# Tuning a nanobody against ribonuclease P protein component 4

The target was ribonuclease P protein component 4 from the TACK group.

Target sequence: MRELARERIDILFNMAVKVYPHNKELARRYVFLAFKIAMRARIRIPRRWRWRYCKKCFSPMIPGVNALVRIKPKGESYIVIHCLDCGNIYRIPLKRRDRGR

Starting nanobody, numbered sequentially along its chain: EVQLQASGGGLVQAGGSLRLSCAASGSDYDRIYMAWYRQSPGKERELVAKSYLGDTDYADSVKGRFTISNDAAKNTVDLQMNSLKPEDTAVYYCNAYFAKFRGGRFYAKDVWGQGTQVTVSS

Predicted structure:
Amino acid sequence: MRELARERIDILFNMAVKVYPHNKELARRYVFLAFKIAMRARIRIPRRWRWRYCKKCFSPMIPGVNALVRIKPKGESYIVIHCLDCGNIYRIPLKRRDRGR
Amino acid sequence: EVQLQASGGGLVQAGGSLRLSCAASGSDYDRIYMAWYRQSPGKERELVAKSYLGDTDYADSVKGRFTISNDAAKNTVDLQMNSLKPEDTAVYYCNAYFAKFRGGRFYAKDVWGQGTQVTVSS
């Protein structure tokens, strides 16, 4: 059952990315449905999608389209993702066990 | 419509424990995440702990001492605070982010509870 849920989540995220240039609201709806599937199945969003959507507005975050992605090299490196649809900013540390995405 | 109620604060000796609770009421929204923040006098409000789909995130200063957990029976998100230090003295706020789609439109609410004072004496 959890495996079927993960397959549905992958499909929805892929659909969201494809539809985003044509219908941003529908893309957000697909991402939100993926989140609700994960919530009902009591699973995490698969790691491949973890930083590929905005947790605030549920837009897919597509670098160069609606997301700015930067790497901060000083000290311990980290990634900054700026969601341009709602303005939220994510900071993702690059640790030895947790490589950046 | 959506409201958060924080409770469990108080005065405690260093090394002691407290359990804060945050109850949510009156929602037809999906609960996206819940968090605890704190604010000491003269300082900015800081994240203490956050829970999102089973992922938990803690401030470095509280790791190993504080635990965020969801109590489904009480519909609360709790913060268990152990090995308390005077530096943990602050007003603690619970926060939750709710969202829904209705009629093809996205709605979201960032809701804050009233603060609860935690005082840790030496």
């Amino acid at each position: 059952m959890r495996e079927l849920a993960r397959e549905r989540i992958d499909i929805l995220f892929n659909m969201a990315v494809k539809v985003y240039p044509h219908n941003k609201e529908l893309a957000r709806r697909y991402v939100f449905l993926a989140f609700k599937i994960a919530m009902r199945a009591r699973i995490r969003i698969p790691r491949r999608w973890r930083w590929r959507y905005c947790k605030k507005c549920f837009s897919p975050m597509i670098p160069g389209v609606n997301a700015l992605v930067r790497i901060k090299p000083k000290g311990e490196s980290y990634i900054v993702i700026h969601c341009l649809d709602c303005g939220n900013i994510y900071r993702i540390p690059l640790k030895r066990r947790d490589r950046g995405r | 419509e959506v409201q958060l109620q924080a409770s469990g604060g108080g005065l405690v000796q260093a090394g002691g424990s407290l359990r804060l609770s945050c109850a949510a009421s009156g929602s037809d929204y999906d609960r996206i995440y819940m968090a605890w923040y704190r604010q000491s006098p003269g300082k900015e409000r800081e994240l203490v702990a956050k829970s999102y789909l089973g992922d938990t995130d803690y401030a470095d200063s509280v790791k190993g001492r504080f635990t965020i957990s969801n109590d489904a029976a009480k519909n609360t998100v709790d913060l268990q605070m152990n090995s308390l230090k005077p530096e943990d003295t602050a007003v603690y706020y619970c926060n939750a982010y709710f969202a829904k789609f209705r009629g093809g439109r996205f709605y979201a609410k960032d809701v804050w509870g009233q603060g609860t004072q935690v005082t840790v004496s030496s």

All structures here, and all verdicts on whether binding rose, fell or held steady, came from computation rather than measurement.

## Design 1: G54R

Arginine replaced Gly54 in the nanobody's CDR2, where the glycine had only grazed the target's Arg44. The design scored above the start and became the running best.

Arg54 lay against the target's Arg42, Ile43 and Arg44, and its backbone hydrogen-bonded to Arg44. Arginine seems an odd partner for a positively charged loop, but its long side chain offers plenty of packing surface, which may have outweighed the repulsion.

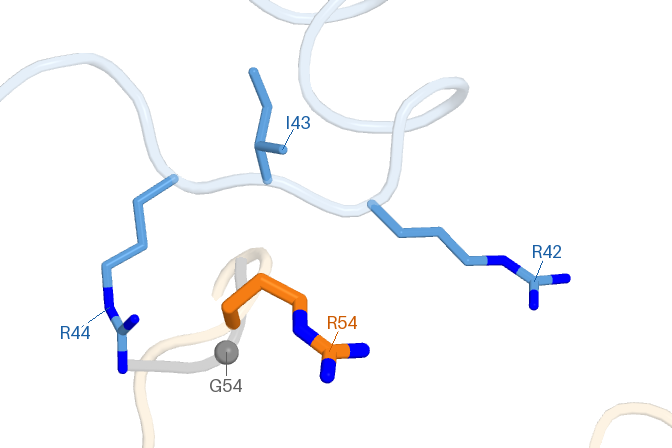
G54R beside target Arg42, Ile43 and Arg44, with the old residue in gray, the new one in orange and the target's residues in blue. Dashes in these pictures mark polar contacts in a single prediction; a bond that most other predictions lack is treated as absent in the text.

## Design 2: R31L/L53E/Y97P/G104F

The binder's Leu53 had nestled among target Phe35, Ala38, Met39 and Ile45, while Tyr97 rested on target Lys56 and hydrogen-bonded to its backbone. Arg31 and Gly104 made only glancing contact. Changing all four was predicted to be very harmful.

The variant could not be placed reliably on the target. A charge in a hydrophobic patch and a proline in place of Tyr97 were both plausible causes, but their effects could not be separated.

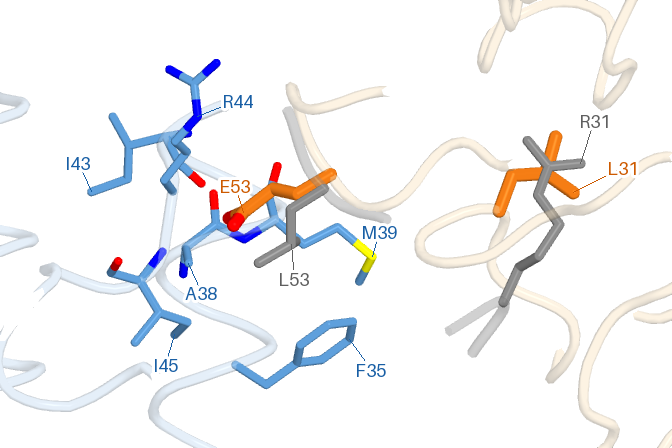
L53E and R31L, overlaid on the earlier pose, near target Phe35, Ala38, Met39 and Ile45.

## Design 3: R54S

Serine took the place of the binder's Arg54, which had lain along the target loop from Arg42 to Arg44. This gave a poorer predicted binder, so arginine stayed.

Ser54 hydrogen-bonded to the backbone of target Arg42, but the packing was gone. Like glycine, serine was probably too short to cover this loop.

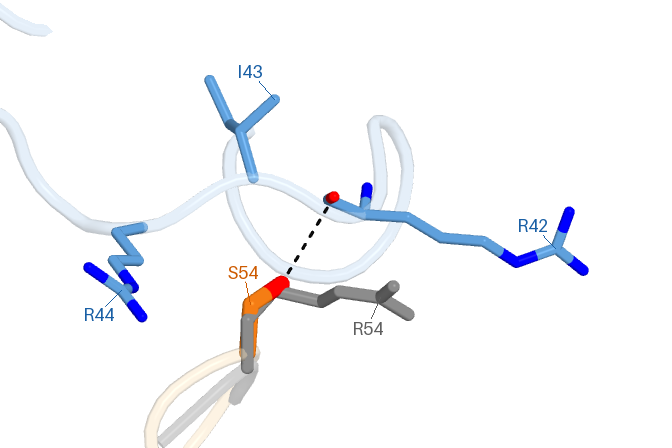
R54S next to the target's Arg42, Ile43 and Arg44.

## Design 4: D55N

The binder's Asp55, which leaned on target Arg44 and formed a salt bridge with it, became asparagine. The design scored far below the running best.

No dependable model of the complex emerged. Asparagine keeps roughly the shape of aspartate without its charge, suggesting that the negative charge mattered beside this basic loop.

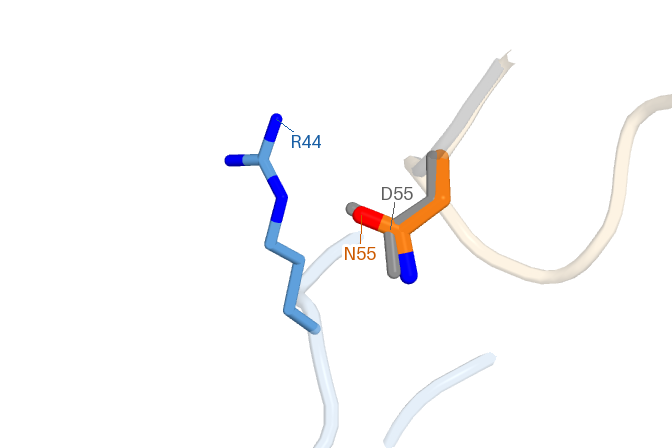
D55N, superimposed on the earlier pose, with target Arg44.

## Design 5: A99G

In CDR3, Ala99 had packed against the target's Phe32, and glycine removed its methyl group. The substitution was predicted to be helpful and joined G54R in the running best.

Gly99 only brushed Phe32, and the binder's Phe106 lost its packing with target Arg28, so the contacts did not explain the gain. Glycine's backbone freedom may have let the loop settle more comfortably.

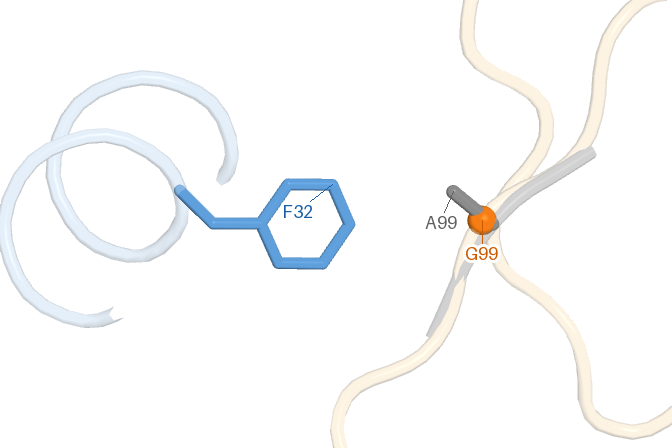
A99G alongside the target's Phe32.

## Design 6: F101M

Methionine replaced the binder's Phe101, which had sat against target Arg28, Arg29 and Phe32. The result was a much poorer predicted binder.

Its position on the target was uncertain. Methionine is hydrophobic but flexible, and it may have been a poor stand-in for a flat ring that can lie against arginines and other aromatic rings.

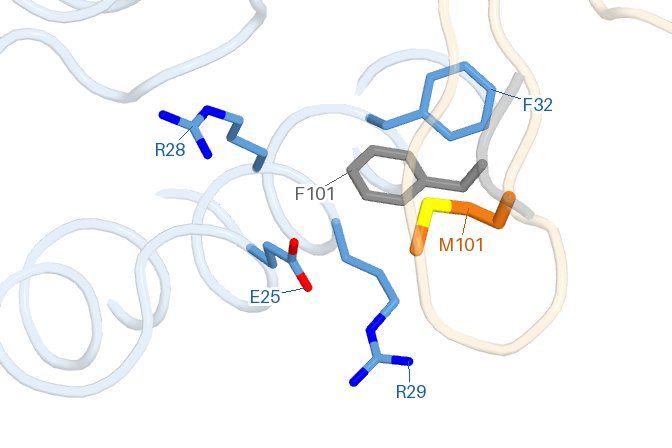
F101M with target Glu25, Arg28, Arg29 and Phe32.

## Design 7: Y52W/R54Q/G99I/R105Q

The binder's Tyr52 had touched target Phe35 and Lys55 and hydrogen-bonded to target Tyr53. Arg54 covered the target's Arg42 to Arg44, while Gly99 and Arg105 skimmed its Phe32 and Glu25, respectively. Together, the substitutions scored far below the running best.

There was no trustworthy pose to inspect. The design gave up both earlier gains and added bulk at positions 52 and 99, any of which could have contributed.

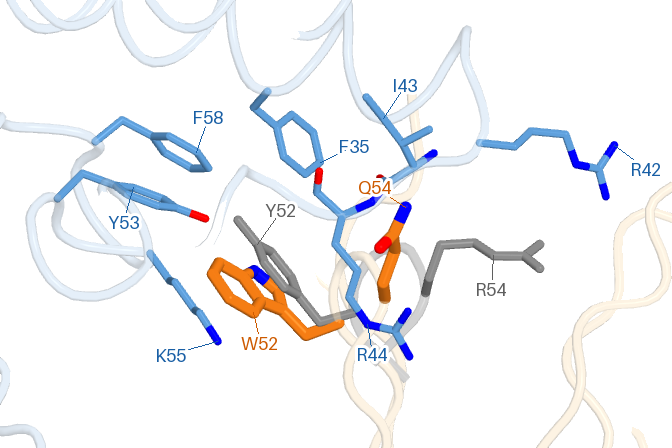
Y52W and R54Q, laid over the earlier pose, near target Phe35, Arg42, Arg44, Tyr53 and Lys55.

## Design 8: Y97F

This substitution removed the hydroxyl from the binder's Tyr97, which had rested on target Lys56 and hydrogen-bonded to its backbone. It was predicted to be very harmful.

The modelled complex became unreliable. Because phenylalanine keeps the ring, the missing hydrogen bond was the likeliest cause.

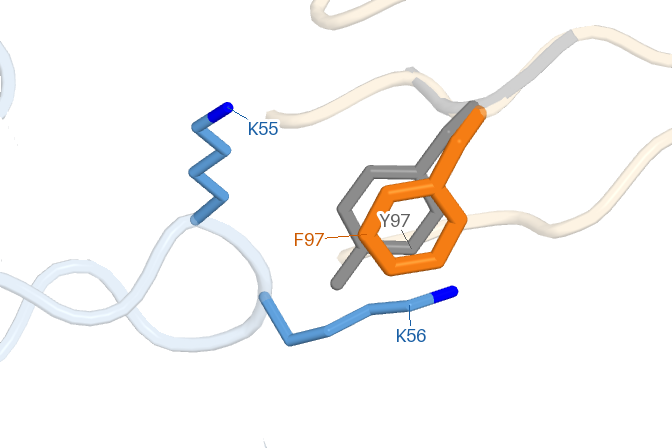
Y97F, overlaid on the earlier pose, beside target Lys55 and Lys56.

## Design 9: D30L/Y52P/R54N/F106Y

The binder's Asp30 had contacted target Phe32 and Lys36, and Phe106 had fitted against target Phe32, Cys57 and Phe58. Both changed, along with the CDR2 contact residues Tyr52 and Arg54. The combination made a far poorer predicted binder.

No convincing binding arrangement was found. Proline may have distorted CDR2, or the added hydroxyl at 106 may have suited its nonpolar neighbors badly, but neither was tested alone.

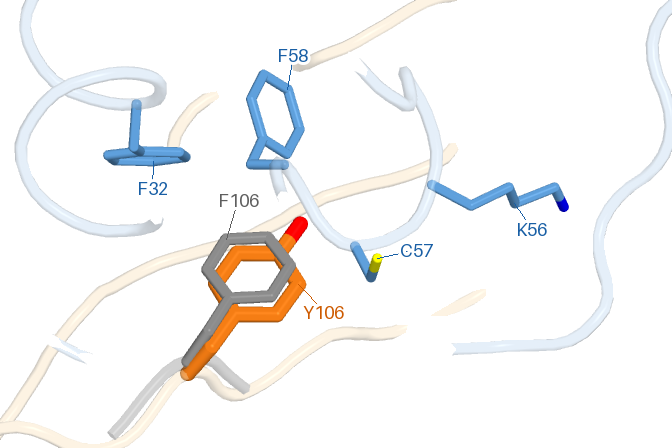
F106Y among target Phe32, Lys56, Cys57 and Phe58.

## Design 10: F101H

Histidine was tried in place of Phe101, the binder's contact with target Arg28, Arg29 and Phe32. It scored far below the running best.

The pose was too uncertain to read. Histidine has a flat ring, but a smaller and more polar one. Taken with methionine, this suggested that the site favors a side chain that is both aromatic and hydrophobic.

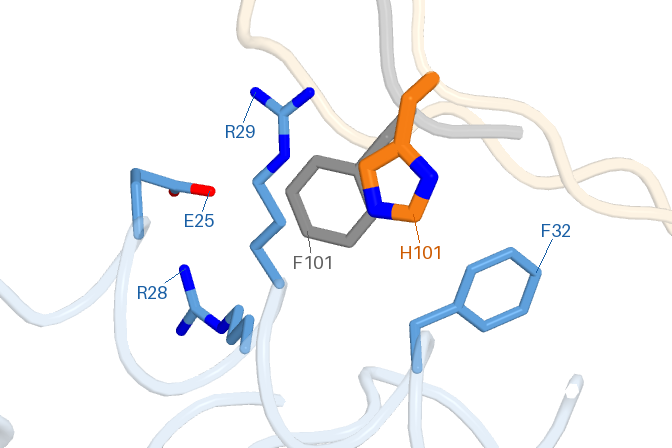
F101H, superimposed on the earlier pose, with target Glu25, Arg28, Arg29 and Phe32.

## Design 11: K100Y

The binder's Lys100, which scarcely reached target Phe32, became tyrosine. The change was predicted to be harmful and was dropped.

Tyr100 found no lasting contact. Elsewhere, the binder's Arg105 gained packing against target Glu25, and the backbone of Phe106 hydrogen-bonded to that same residue. These added contacts left the decline unexplained.

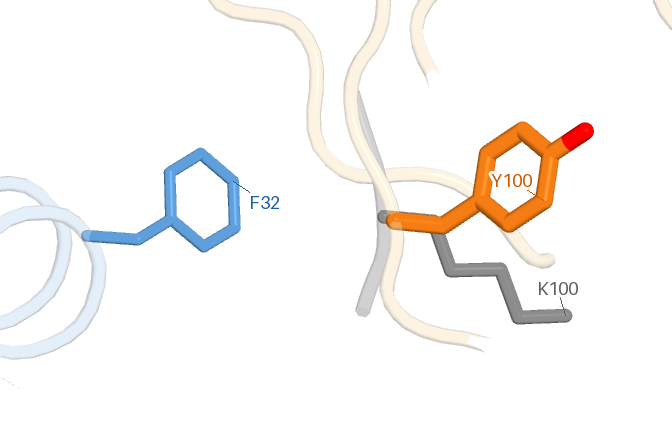
K100Y with the target's Phe32.

## Design 12: R31I/Y33S/F98V/R105K

The binder's Tyr33 had hydrogen-bonded to target Lys56. Arg31 lightly touched target Phe35 and Met39, Arg105 grazed target Glu25, and Phe98 had no consistent contact. This set scored above the running best, and all four substitutions were carried forward.

Ile31 and Lys105 kept the same faint contacts, while Ser33 and Val98 made no steady ones. The binder's Arg54 now sat near the like charges of target Arg2 and Arg44. None of this accounted for the improvement, which might have reflected loop shape and could not be credited to any one substitution.

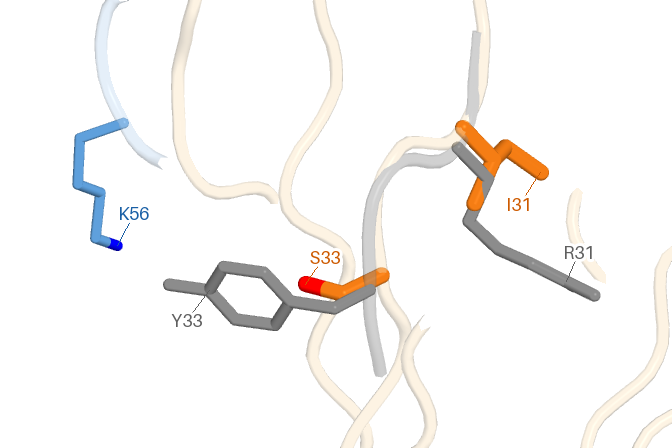
R31I and Y33S with the target's Lys56.

## Design 13: D30M/I32V/L53I/G99E

The binder's Asp30 had formed a salt bridge with target Lys36, and Ile32 had sat among target Phe32, Phe35 and Phe58. Leu53 filled its hydrophobic patch, and Gly99 lay just within reach of target Phe32. Substituting all four was predicted to be very harmful.

The variant had no reliable placement. Losing the salt bridge, reshaping two hydrophobic side chains or putting a charge near Phe32 could each have played a part.

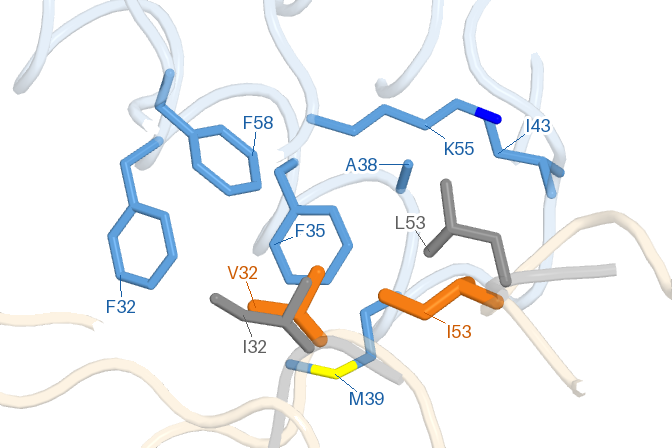
L53I and I32V, laid over the earlier pose, near target Phe32, Phe35, Ala38, Met39 and Phe58.

## Design 14: Y52G/D55E/F101Y/G104H

These substitutions altered the binder's Tyr52, which bonded to target Tyr53; Asp55, paired with target Arg44; Phe101, against target Arg28, Arg29 and Phe32; and the peripheral Gly104. The design was a much poorer predicted binder than the running best.

Gly52 made no steady contact, and Glu55 formed salt bridges with target Arg50 and Lys55 instead of Arg44. Tyr101 hydrogen-bonded to the backbone of target Arg29 but no longer packed against Arg28, while His104 stayed at the fringe. The new polar contacts apparently did not make up for what was lost.

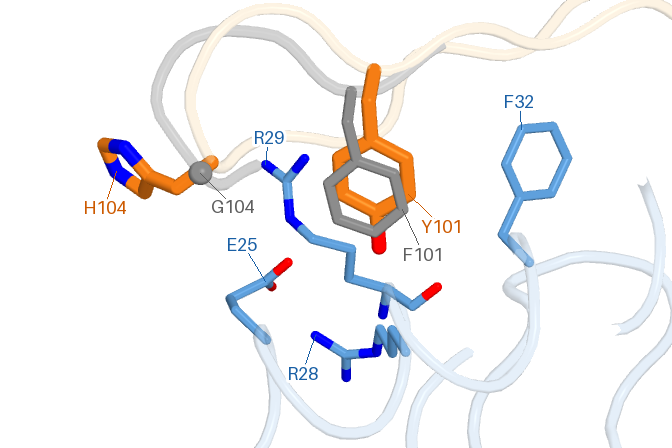
F101Y and G104H beside target Glu25, Arg28, Arg29 and Phe32.

## Design 15: Y52W/L53H/R54K/D55Q

This design rewrote the binder's Tyr52 through Asp55, the CDR2 stretch covering the target's Phe35 patch and Arg44 loop. It scored far below the running best.

Trp52 packed against target Phe35, Tyr53 and Lys55 but lacked the old hydrogen bond. His53 bonded to the backbone of target Ile43 and lost touch with Ile45. Lys54 kept much of arginine's contact, and Gln55 traded the Arg44 salt bridge for a hydrogen bond to target Lys55. Given D55N, the missing charge probably contributed.

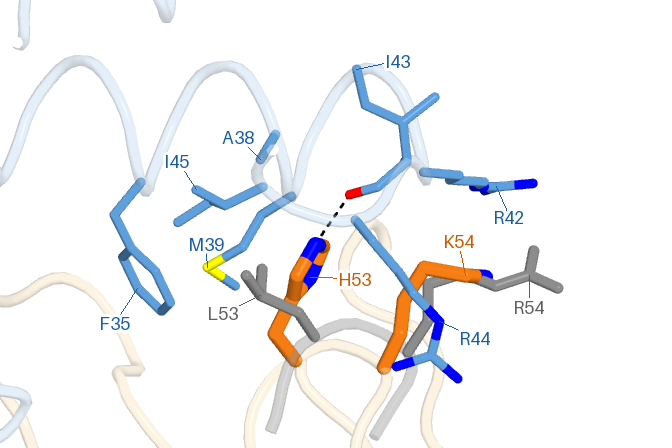
L53H and R54K with target Phe35, Ala38, Met39 and Arg42 through Ile45.

## Design 16: R54S/D55Y/F101S/F106V

The binder's Arg54 and Asp55 had both engaged target Arg44, while Phe101 and Phe106 had both pressed on target Phe32. Replacing the two pairs was predicted to be very harmful.

Ser54 kept only a backbone hydrogen bond to Arg44, and Tyr55 lay against target Arg44, Arg50 and Arg101 with no salt bridge. Ser101 still touched Phe32, and Val106 shifted toward target Arg28 and Arg29. The binder's Asp30 and Ile32 lost their packing with Phe32. Smaller side chains and the lost charge may have loosened both parts of the interface.

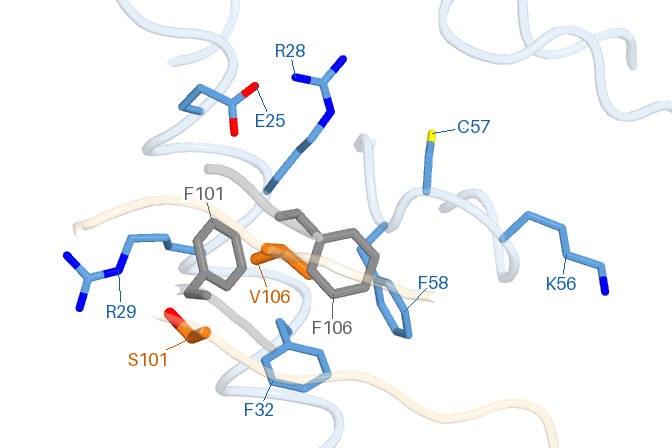
F106V and F101S near target Arg28, Arg29, Phe32, Cys57 and Phe58.

## Design 17: L53Y

Tyrosine replaced the binder's Leu53 in the patch formed by target Phe35, Ala38, Met39 and Ile45. This produced a far poorer predicted binder, and leucine was retained.

The new tyrosine reached target Ile43 and Arg44 and hydrogen-bonded to their backbones, but it lost Ile45. Next door, the binder's Arg54 stopped packing against target Arg42, and Asp55 against Arg44, though Asp55 gained a salt bridge with target Lys55. The larger ring seemed to win its contacts by disturbing those of its neighbors.

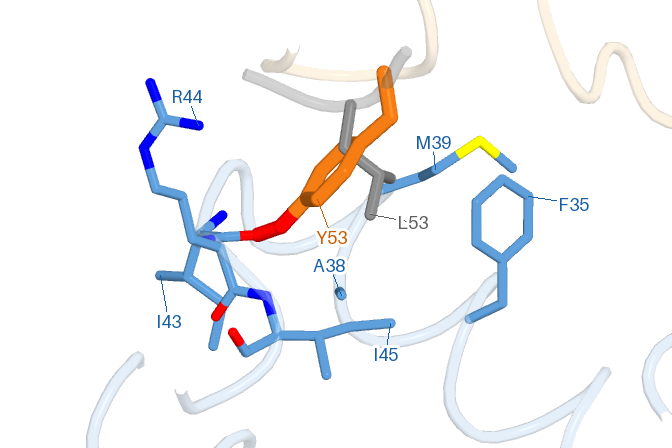
L53Y among target Phe35, Ala38, Met39, Ile43, Arg44 and Ile45.

## The final design

Design 12 was the best overall. It carried R31I/Y33S/G54R/F98V/A99G/R105K and scored far above the starting nanobody, with a confidently predicted interface.

Final sequence: EVQLQASGGGLVQAGGSLRLSCAASGSDYDIISMAWYRQSPGKERELVAKSYLRDTDYADSVKGRFTISNDAAKNTVDLQMNSLKPEDTAVYYCNAYVGKFRGGKFYAKDVWGQGTQVTVSS

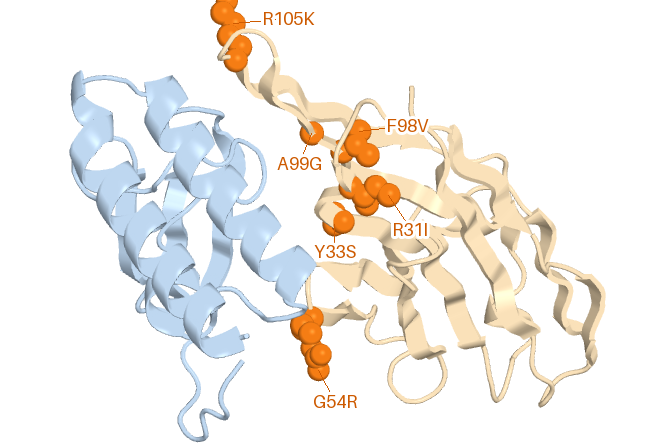
The whole final complex, with the target in pale blue, the binder in pale orange and the side chains that differ from the start as orange spheres.

## What this target wants from a binder

In CDR2, the predictions favored leucine at 53 for the hydrophobic patch around target Phe35, a long arginine at 54 along the target's Arg42 to Arg44, and a negatively charged aspartate at 55 paired with Arg44. In CDR3, they favored tyrosine at 97, with its hydroxyl available to the backbone of target Lys56, glycine at 99, and phenylalanine at 101 against target Arg28, Arg29 and Phe32. Single substitutions supported each of these preferences.

The binder's Asp30, Ile32, Tyr52 and Phe106 completed the modelled interface, supplying a salt bridge to target Lys36, a hydrogen bond to target Tyr53 and hydrophobic cover for the target's phenylalanines. They were changed only in combinations, so their individual importance was less certain.

The predictions argued against neutralizing Asp55, removing the Tyr97 hydroxyl, enlarging Leu53 to tyrosine, shortening Arg54 to serine, or giving Phe101 a flexible or polar replacement. They favored keeping those contacts and exploring lightly engaged positions nearby, although K100Y showed that even these could carry a predicted cost.